The starting design was a 63-residue minibinder with two helices, and it found no well-defined position on its target, the regulatory protein GemA. All structures and binding outcomes here are predictions from a modelled interface, not measurements.

Target sequence: MSLRAVNLAKIHIAKAQLGMDDDTYRALLARVAGVRSAKDLGPRQIDQVLVELQRLGWKPKSNRQGRATPKVPQNRQTVLRKITALLASAHRPWSYADHMARRMFQVERVEWLDDSQLYRLMQALIIDRSRHGQV

Starting binder sequence: NARNMTPEELRAHYEEGREYLLREYAEFMREARERGDLAAVERNRRQFRGVLADLYEDFFGDQ

Predicted complex (target, then binder):
């Protein structure tokens, strides 16, 4: 697992969720870390940028009190890994899952599905395997 | 350091970050819909492709 990749992703999400334009974002990086691009941040600087984004109003997942979560996976990584395994076992490419997302939800890419839709896609693949696995 | 990674290692790290983005986006959209903030839903839907592109640029943008 890449902590750097996840933390860089958090920075970009926070920028978008705050509605921050590029000039303000660049000024934040310069002010906090003395760099012009997030790719040049070290680990401590990434943490400092994330703290500053929180001070500006970004609410990371860890600060959102979890509502009563059903046992249905809220962990997209677990659902995505299962979808990957189902596609592999059926000898189907990831584009097959994108076509399913388009057919089922009118969403062009699996990565654009919300958690409920993604779970339903996984369920559809399980049903598909059950029907074809009898062959 | 990231500059010494094989192409396969670099792509795997990028894909971990991409999966994280997808999860956070889905959760944000669910919460925005629950509170009825349709403007936030539409704005983030339009911006998310750019968020993905920004992460890609961090990993592969030093041409």
């Amino acid at each position: 697992m890449s902590l750097r990749a996840v933390n860089l992703a958090k920075i970009h999400i926070a920028k978008a969720q705050l509605g921050m334009d590029d000039d303000t974002y660049r000024a934040l990086l310069a002010r906090v870390a003395g760099v012009r691009s997030a790719k040049d941040l070290g680990p401590r600087q990434i943490d400092q940028v994330l703290v500053e984004l929180q001070r500006l109003g970004w609410k990371p997942k860890s600060n959102r009190q979890g509502r009563a979560t059903p046992k249905v996976p809220q962990n997209r990584q677990t659902v995505l890994r299962k979808i990957t395994a189902l596609l592999a076992s059926a000898h189907r490419p990831w584009s097959y899952a994108d076509h399913m997302a388009r057919r089922m939800f009118q969403v062009e890419r699996v990565e654009w599905l919300d958690d409920s839709q993604l779970y339903r896609l996984m369920q559809a693949l399980i049903i598909d395997r059950s029907r074809h696995g009898q062959v | 350091n990231a500059r010494n990674m094989t192409p396969e290692e670099l792509r795997a790290h990028y894909e971990e970050g991409r999966e994280y983005l997808l999860r956070e986006y889905a959760e944000f959209m669910r919460e925005a819909r629950e509170r009825g903030d349709l403007a936030a839903v539409e704005r983030n839907r339009r911006q998310f492709r750019g968020v993905l592109a920004d992460l890609y640029e961090d990993f592969f943008g030093d041409q």

Each variant was made from the current lead, and its mutations were carried forward only if it became the new lead.

## Variant 1: position 59

Mutating phenylalanine 59 to tyrosine greatly strengthened predicted binding. The binder now took a defined position, with Tyr59, on its second helix, grazing target Ala5, Leu8 and Lys39. The added hydroxyl may suit a partly exposed site, though such light contact hardly explains the gain. This variant became the current lead.

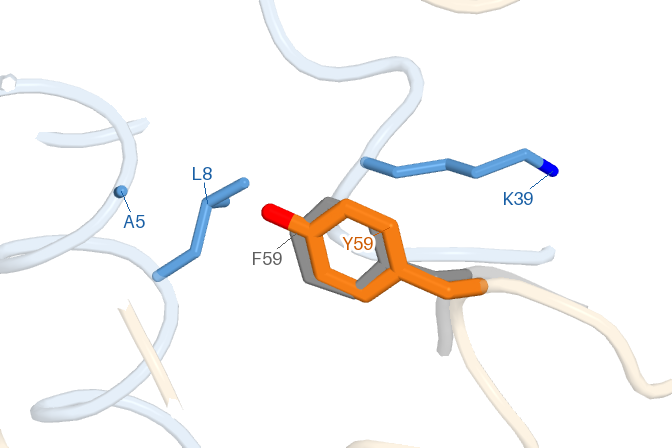
Phenylalanine 59 to tyrosine near target Ala5, Leu8 and Lys39, with the old side chain gray, the new one orange and target residues blue. In every panel, a dashed line is a polar contact in that particular model; the description keeps to bonds found in a majority of the models.

## Variant 2: position 1

Asparagine 1 to histidine gave a much worse predicted binder. The terminal asparagine had no lasting partner, while histidine brushed target Arg4 and Leu41. The binder shifted and its Asp58 stopped packing against target Ser37, so the cost may have arisen away from the mutation.

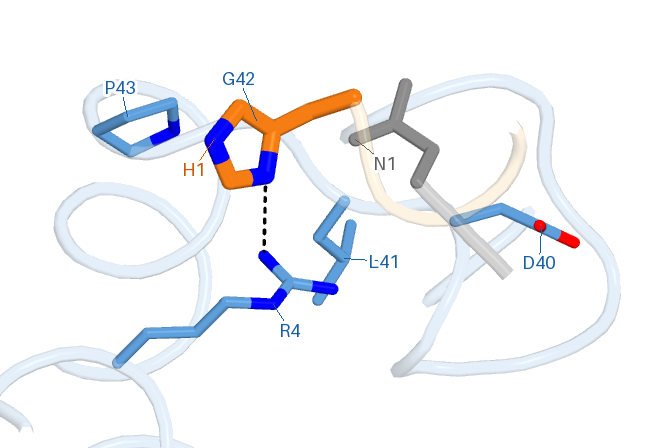
Asparagine 1 to histidine, with target Arg4, Asp40 and Leu41.

## Variant 3: positions 28 and 59

Phenylalanine 28 to arginine with tyrosine 59 to phenylalanine left the modelled hold about as it was. Position 28, on the first helix, moved from target Lys61 to Gln17, and Phe59 rested against target Ala5 and Leu8. The binder shifted, with gains and losses elsewhere that may have cancelled out.

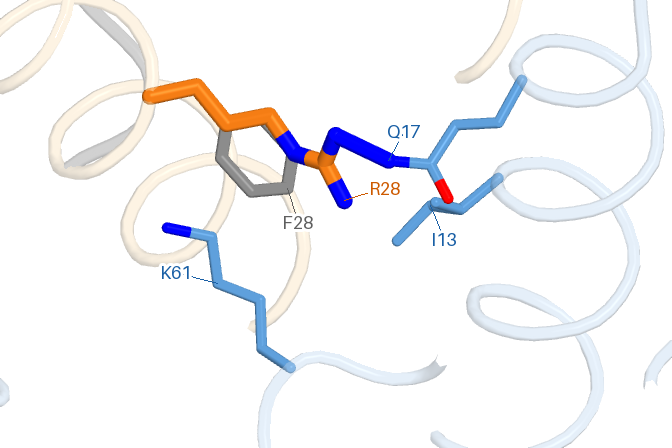
Phenylalanine 28 to arginine, with target Ile13, Gln17 and Lys61.

## Variant 4: positions 58 and 59

With aspartate 58 to serine and tyrosine 59 to glutamine, the design was predicted to bind far more loosely. It no longer docked reliably. Binder Asp58 had hydrogen-bonded to target His12, Ser37 and the backbone of Ala38 and Lys39. A short, neutral serine probably could not sustain that network, although losing the neighbouring ring may also have mattered.

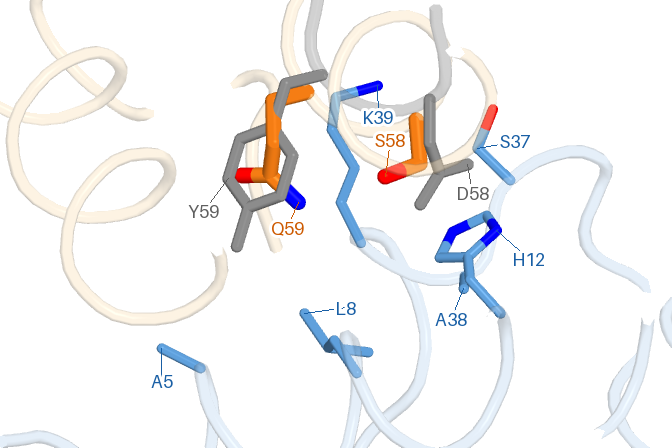
Aspartate 58 to serine and tyrosine 59 to glutamine, overlaid on the earlier pose, with target His12, Ser37, Ala38 and Lys39.

## Variant 5: positions 28 and 62

With phenylalanine 28 to valine and aspartate 62 to histidine, the binder ranked alongside the current lead in predicted binding. Val28 lost the contact with target Lys61. In the binder's tail, His62 only skimmed target Ser37, where aspartate had hydrogen-bonded to it and formed a salt bridge with target Arg36. These interactions appeared dispensable here.

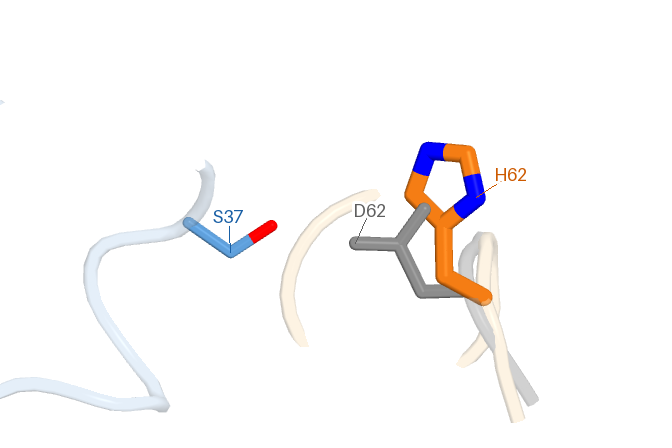
Aspartate 62 to histidine, with target Ser37.

## Variant 6: positions 16 and 59

Glutamate 16 to asparagine with tyrosine 59 to tryptophan sharply weakened predicted binding, leaving the binder's placement uncertain. Glu16, on the first helix, had lain against target Met1 and hydrogen-bonded to the backbone of target Ser2. Asparagine may have been too short for this, or tryptophan too bulky for its site.

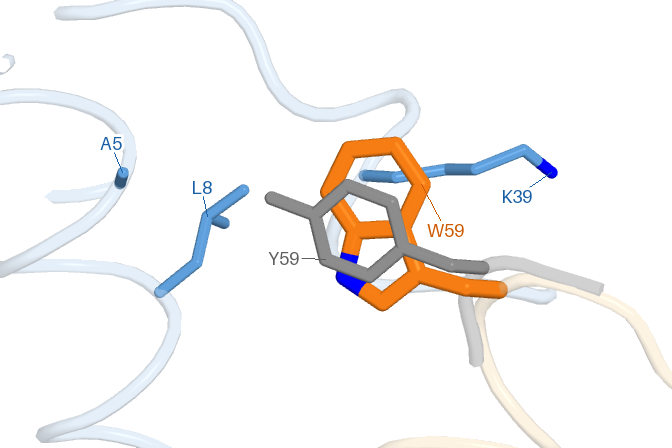
Tyrosine 59 to tryptophan, overlaid on the earlier pose, with target Ala5, Leu8 and Lys39.

## Variant 7: position 54

Aspartate 54 to leucine made a worse binder in the model. This second-helix position exchanged a salt bridge with target Lys15 for packing against target Lys15 and Tyr25. The binder moved, and its Asp58 lost packing against target His12 and Ser37. Nonpolar contact apparently did not replace the charge pair.

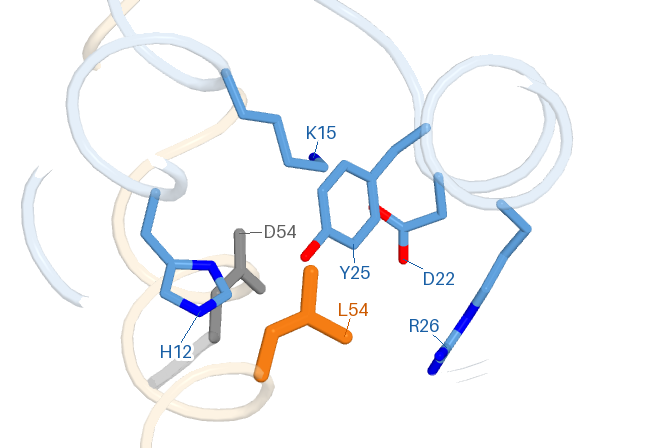
Aspartate 54 to leucine, with target His12, Lys15 and Tyr25.

## Variant 8: positions 24 and 47

Glutamate 24 to methionine with glutamine 47 to glutamate left the predicted hold much looser. Binder Glu24 had contacted target Ile13, and binder Gln47 target Ala16, but the variant had no settled placement. A new charge beside the nonpolar alanine could be costly, though neither mutation was tested alone.

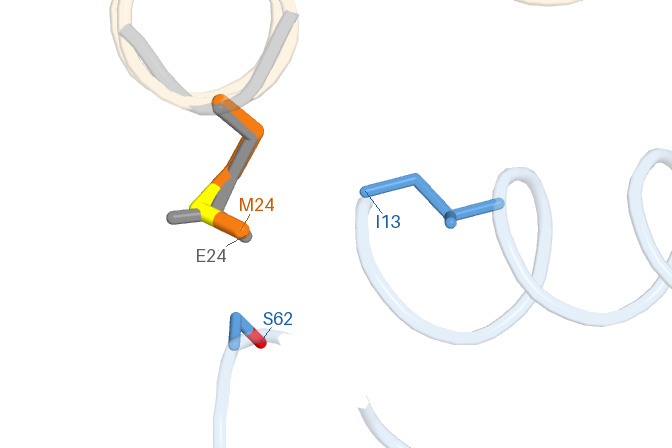
Glutamate 24 to methionine, overlaid on the earlier pose, with target Ile13 and Ser62.

## Variant 9: position 20

After mutation of tyrosine 20 to glutamine, the design was expected to bind far more loosely. The ring, on the first helix, had covered target Val6, Ala9 and Lys10. Without it no dependable complex emerged, suggesting that this largely nonpolar patch needs a broad side chain as an anchor.

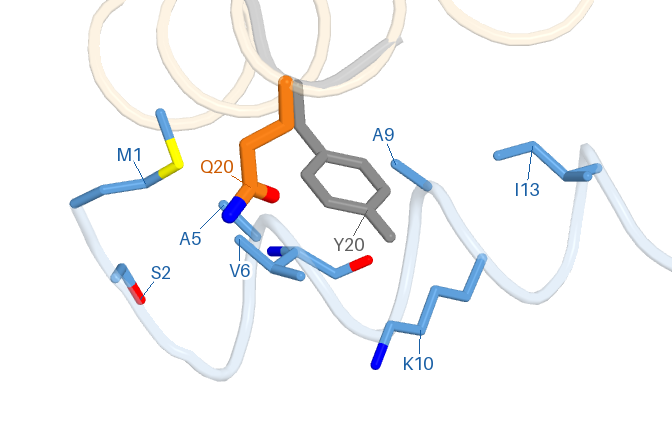
Tyrosine 20 to glutamine, overlaid on the earlier pose, with target Val6, Ala9 and Lys10.

## Variant 10: positions 28 and 47

With phenylalanine 28 to histidine and glutamine 47 to serine, predicted binding fell far below that of the current lead. The binder shifted, and these positions lost touch with target Lys61 and Ala16, respectively. Because variant 5 had tolerated losing the Lys61 contact, Ser47 was a plausible but unproven cause.

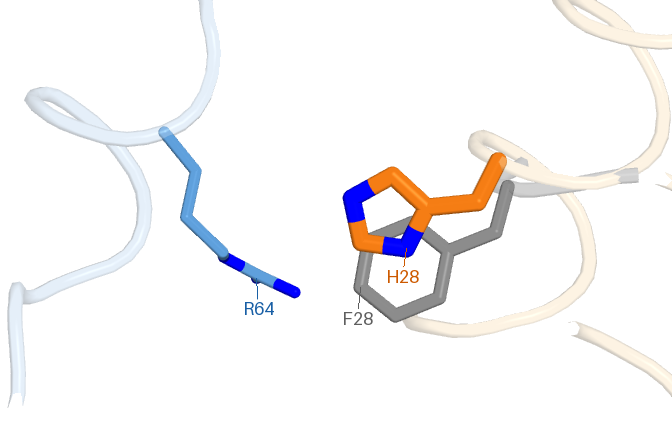
Phenylalanine 28 to histidine, with target Arg64.

## Variant 11: positions 28 and 55

Phenylalanine 28 to tryptophan with leucine 55 to glutamine strengthened predicted binding. Trp28 lay against target Ile13 instead of Lys61, plausibly a better nonpolar partner for a large ring. Gln55 kept leucine's contact with target His12, although binder Asp58 lost its hydrogen bond to that histidine. The contributions could not be separated, and both mutations entered the current lead.

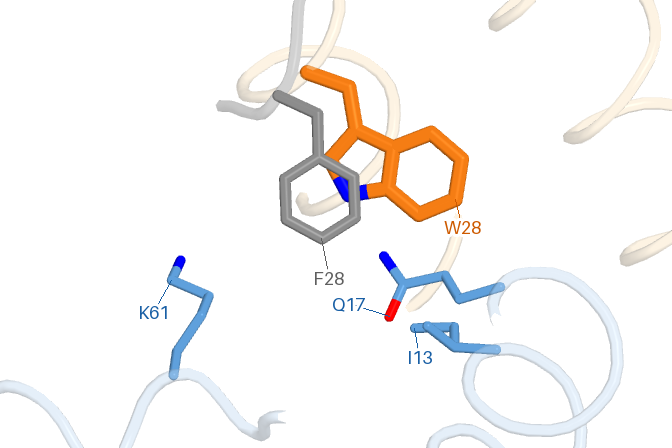
Phenylalanine 28 to tryptophan, with target Ile13, Gln17 and Lys61.

## Variant 12: positions 23 and 44

Arginine 23 to methionine with asparagine 44 to leucine produced a better predicted binder. Arg23, on the first helix, had only grazed target Met1, whereas methionine nestled against target Met1 and Tyr96. Position 44 had no steady partner before or after. The binder shifted, bringing its Trp28 onto target Lys61 while its Glu24 and Glu27 lost salt bridges to that lysine. Added nonpolar packing may have helped, as may leucine's preference for helices. This variant became the current lead.

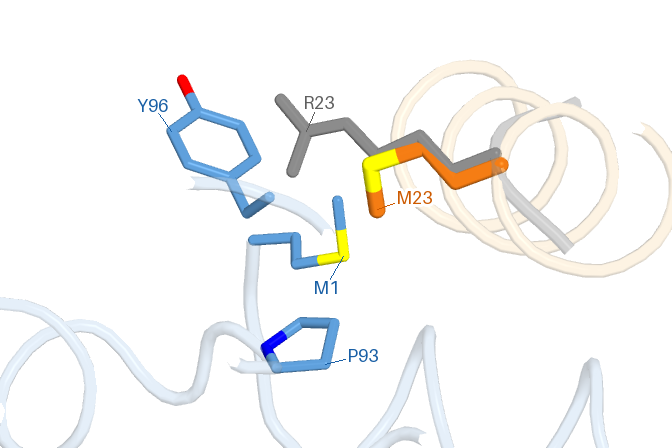
Arginine 23 to methionine, with target Met1, Pro93 and Tyr96.

## Variant 13: positions 24 and 47

Glutamate 24 to glutamine with glutamine 47 to methionine loosened the computed hold. Position 24 traded faint contact with target Arg64 and Ser95 for faint contact with Ile13, and Met47 stayed on target Ala16. The cost may have come from a shift that parted binder Trp28 from target Lys61 and redirected binder Asp58 from target Lys39 toward His12, Tyr25 and Arg26.

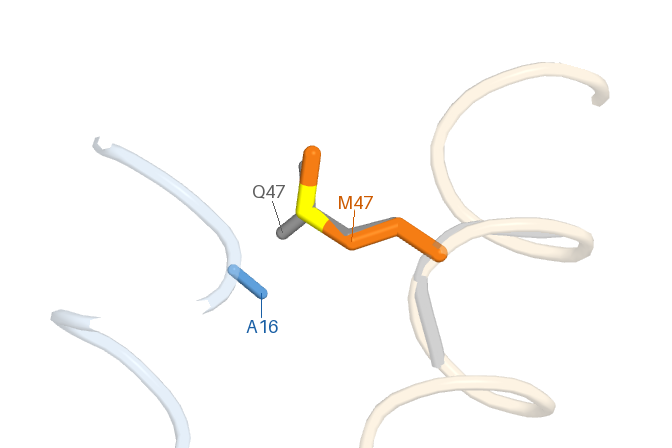
Glutamine 47 to methionine, with target Ala16.

## Variant 14: position 21

With leucine 21 to tyrosine, the design was predicted to bind much more loosely. Leucine, on the first helix, had fitted against target Ala9 and Ile13. Tyrosine kept those contacts and hydrogen-bonded to target His12, but the binder moved and its Asp58 released the backbone of target Ala38 and Lys39. The ring was probably too large here.

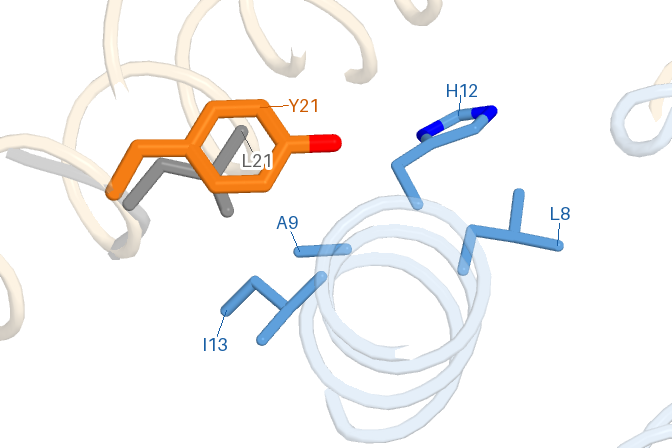
Leucine 21 to tyrosine, with target Ala9, His12 and Ile13.

## Variant 15: positions 21 and 27

With leucine 21 to tyrosine and glutamate 27 to glutamine, the binder was modelled far below the current lead. Tyr21 again reached target His12, and binder Asp58 again lost its bonds to the target backbone. Position 27 had no stable target contact in either form and offered no evident rescue.

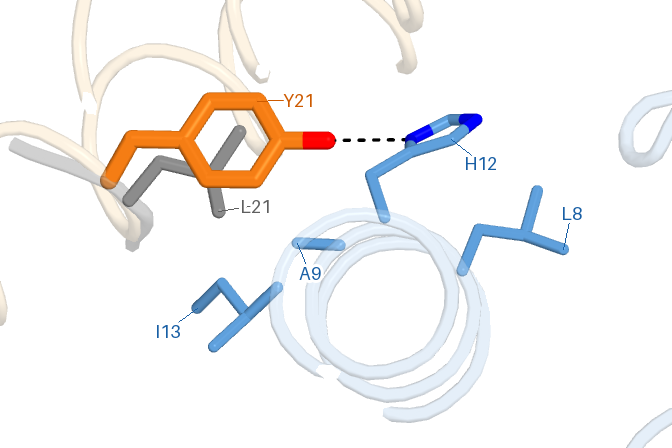
Leucine 21 to tyrosine in the double mutant, with target Ala9, His12 and Ile13.

## Variant 16: positions 51 and 55

Valine 51 to tryptophan with glutamine 55 to alanine greatly weakened computed binding. Both second-helix residues had pressed against target His12, and the variant lacked a clear docking position. Tryptophan may have crowded the histidine, while alanine may have left a gap beside it.

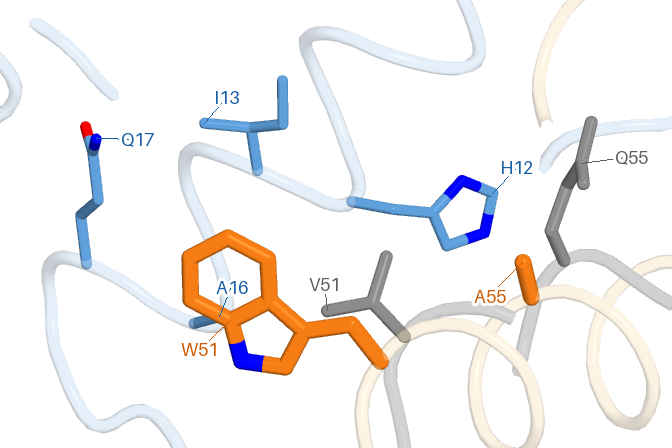
Valine 51 to tryptophan and glutamine 55 to alanine, with target His12, Ile13 and Ala16.

## Variant 17: position 59

Tyrosine 59 to phenylalanine yielded a worse predicted binder. Phenylalanine sat more firmly on target Leu8, but binder Ala2 lost its packing on target Lys39, and binder Asp58 exchanged hydrogen bonds with that lysine for others to target His12 and Tyr25. The hydroxyl may therefore help indirectly, by favouring the arrangement around Lys39.

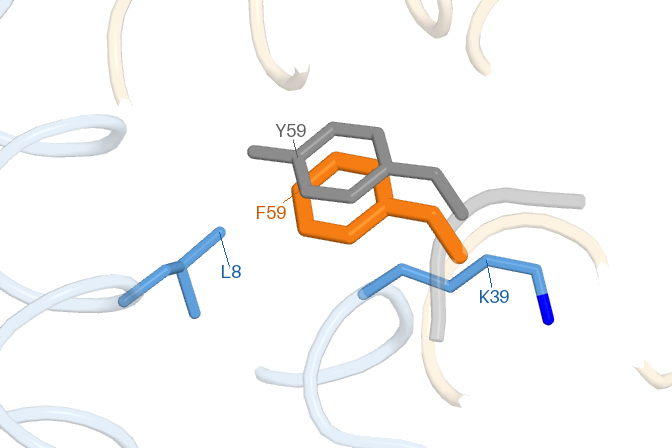
Tyrosine 59 to phenylalanine, with target Leu8 and Lys39.

## Variant 18: positions 1 and 13

Asparagine 1 to serine with histidine 13 to methionine left the predicted hold essentially unchanged. Ser1 gave up glancing contacts with target Arg4 and Lys39. Met13, on the first helix, kept histidine's packing against target Arg4 and Ala5 and added Leu8 as the binder shifted, without net benefit.

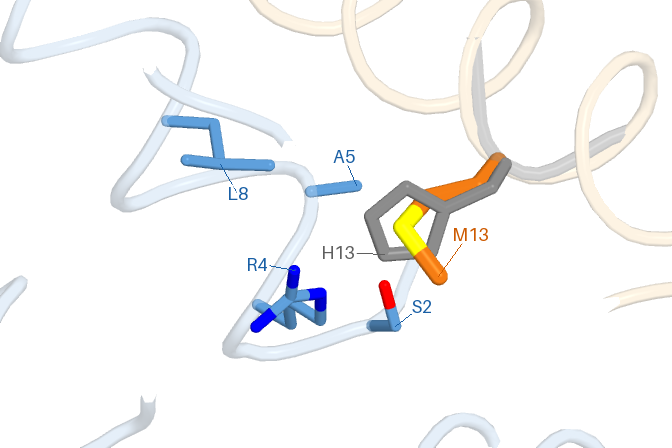
Histidine 13 to methionine, with target Arg4, Ala5 and Leu8.

## Variant 19: positions 28 and 59

With tryptophan 28 to arginine and tyrosine 59 to phenylalanine, the design was expected to bind far more loosely. Trp28 had spanned target Ile13, Lys61 and Arg64, whereas arginine merely brushed target Ile13, Gln17 and Lys61. Phe59 lay on target Leu8, and binder Asp58 again released target Lys39. The loss exceeded that of variant 17, suggesting that tryptophan's packing mattered in this lead, although Arg28 and Phe59 had been tolerated in variant 3.

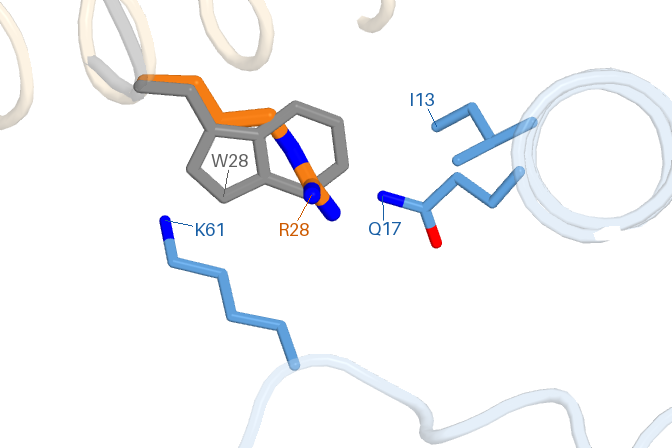
Tryptophan 28 to arginine, with target Ile13, Gln17 and Lys61.

## The resulting design

Variant 12 was the best design overall, with far stronger predicted binding than the start. It carried arginine 23 to methionine, phenylalanine 28 to tryptophan, asparagine 44 to leucine, leucine 55 to glutamine and phenylalanine 59 to tyrosine.

Final binder sequence: NARNMTPEELRAHYEEGREYLLMEYAEWMREARERGDLAAVERLRRQFRGVLADQYEDYFGDQ

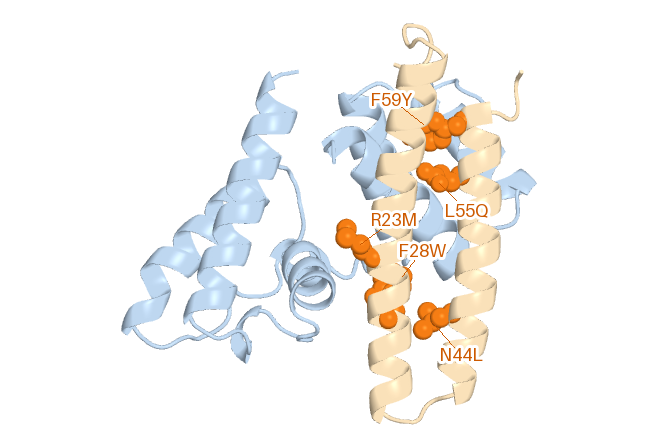
The final complex, with the target pale blue, the binder pale orange and side chains that differ from the start as orange spheres.

## What the predictions favoured

On the binder's first helix, the predictions favoured nonpolar packing against GemA's N-terminal helix: an aromatic ring at 20 over target Val6, Ala9 and Lys10, leucine at 21 against target Ala9 and Ile13, and tryptophan at 28 beside target Ile13. Binder Met23 and Glu16 engaged the target's N-terminus, though neither was tested alone.

On the second helix, they favoured compact Val51 and Gln55 against target His12, Gln47 against target Ala16, an acid at 54 facing target Lys15, and tyrosine at 59. Binder Asp58 hydrogen-bonded to the backbone of target Ala38 and Lys39, and predicted binding fell whenever its bonds to Lys39 were lost.

The predictions argued against removing the ring at 20, adding one at 21, or making 54 nonpolar. Paired mutations also cautioned against bulk at 51 and against replacing Gln47 or Asp58. Extra local contact generally did not pay when it displaced these anchors.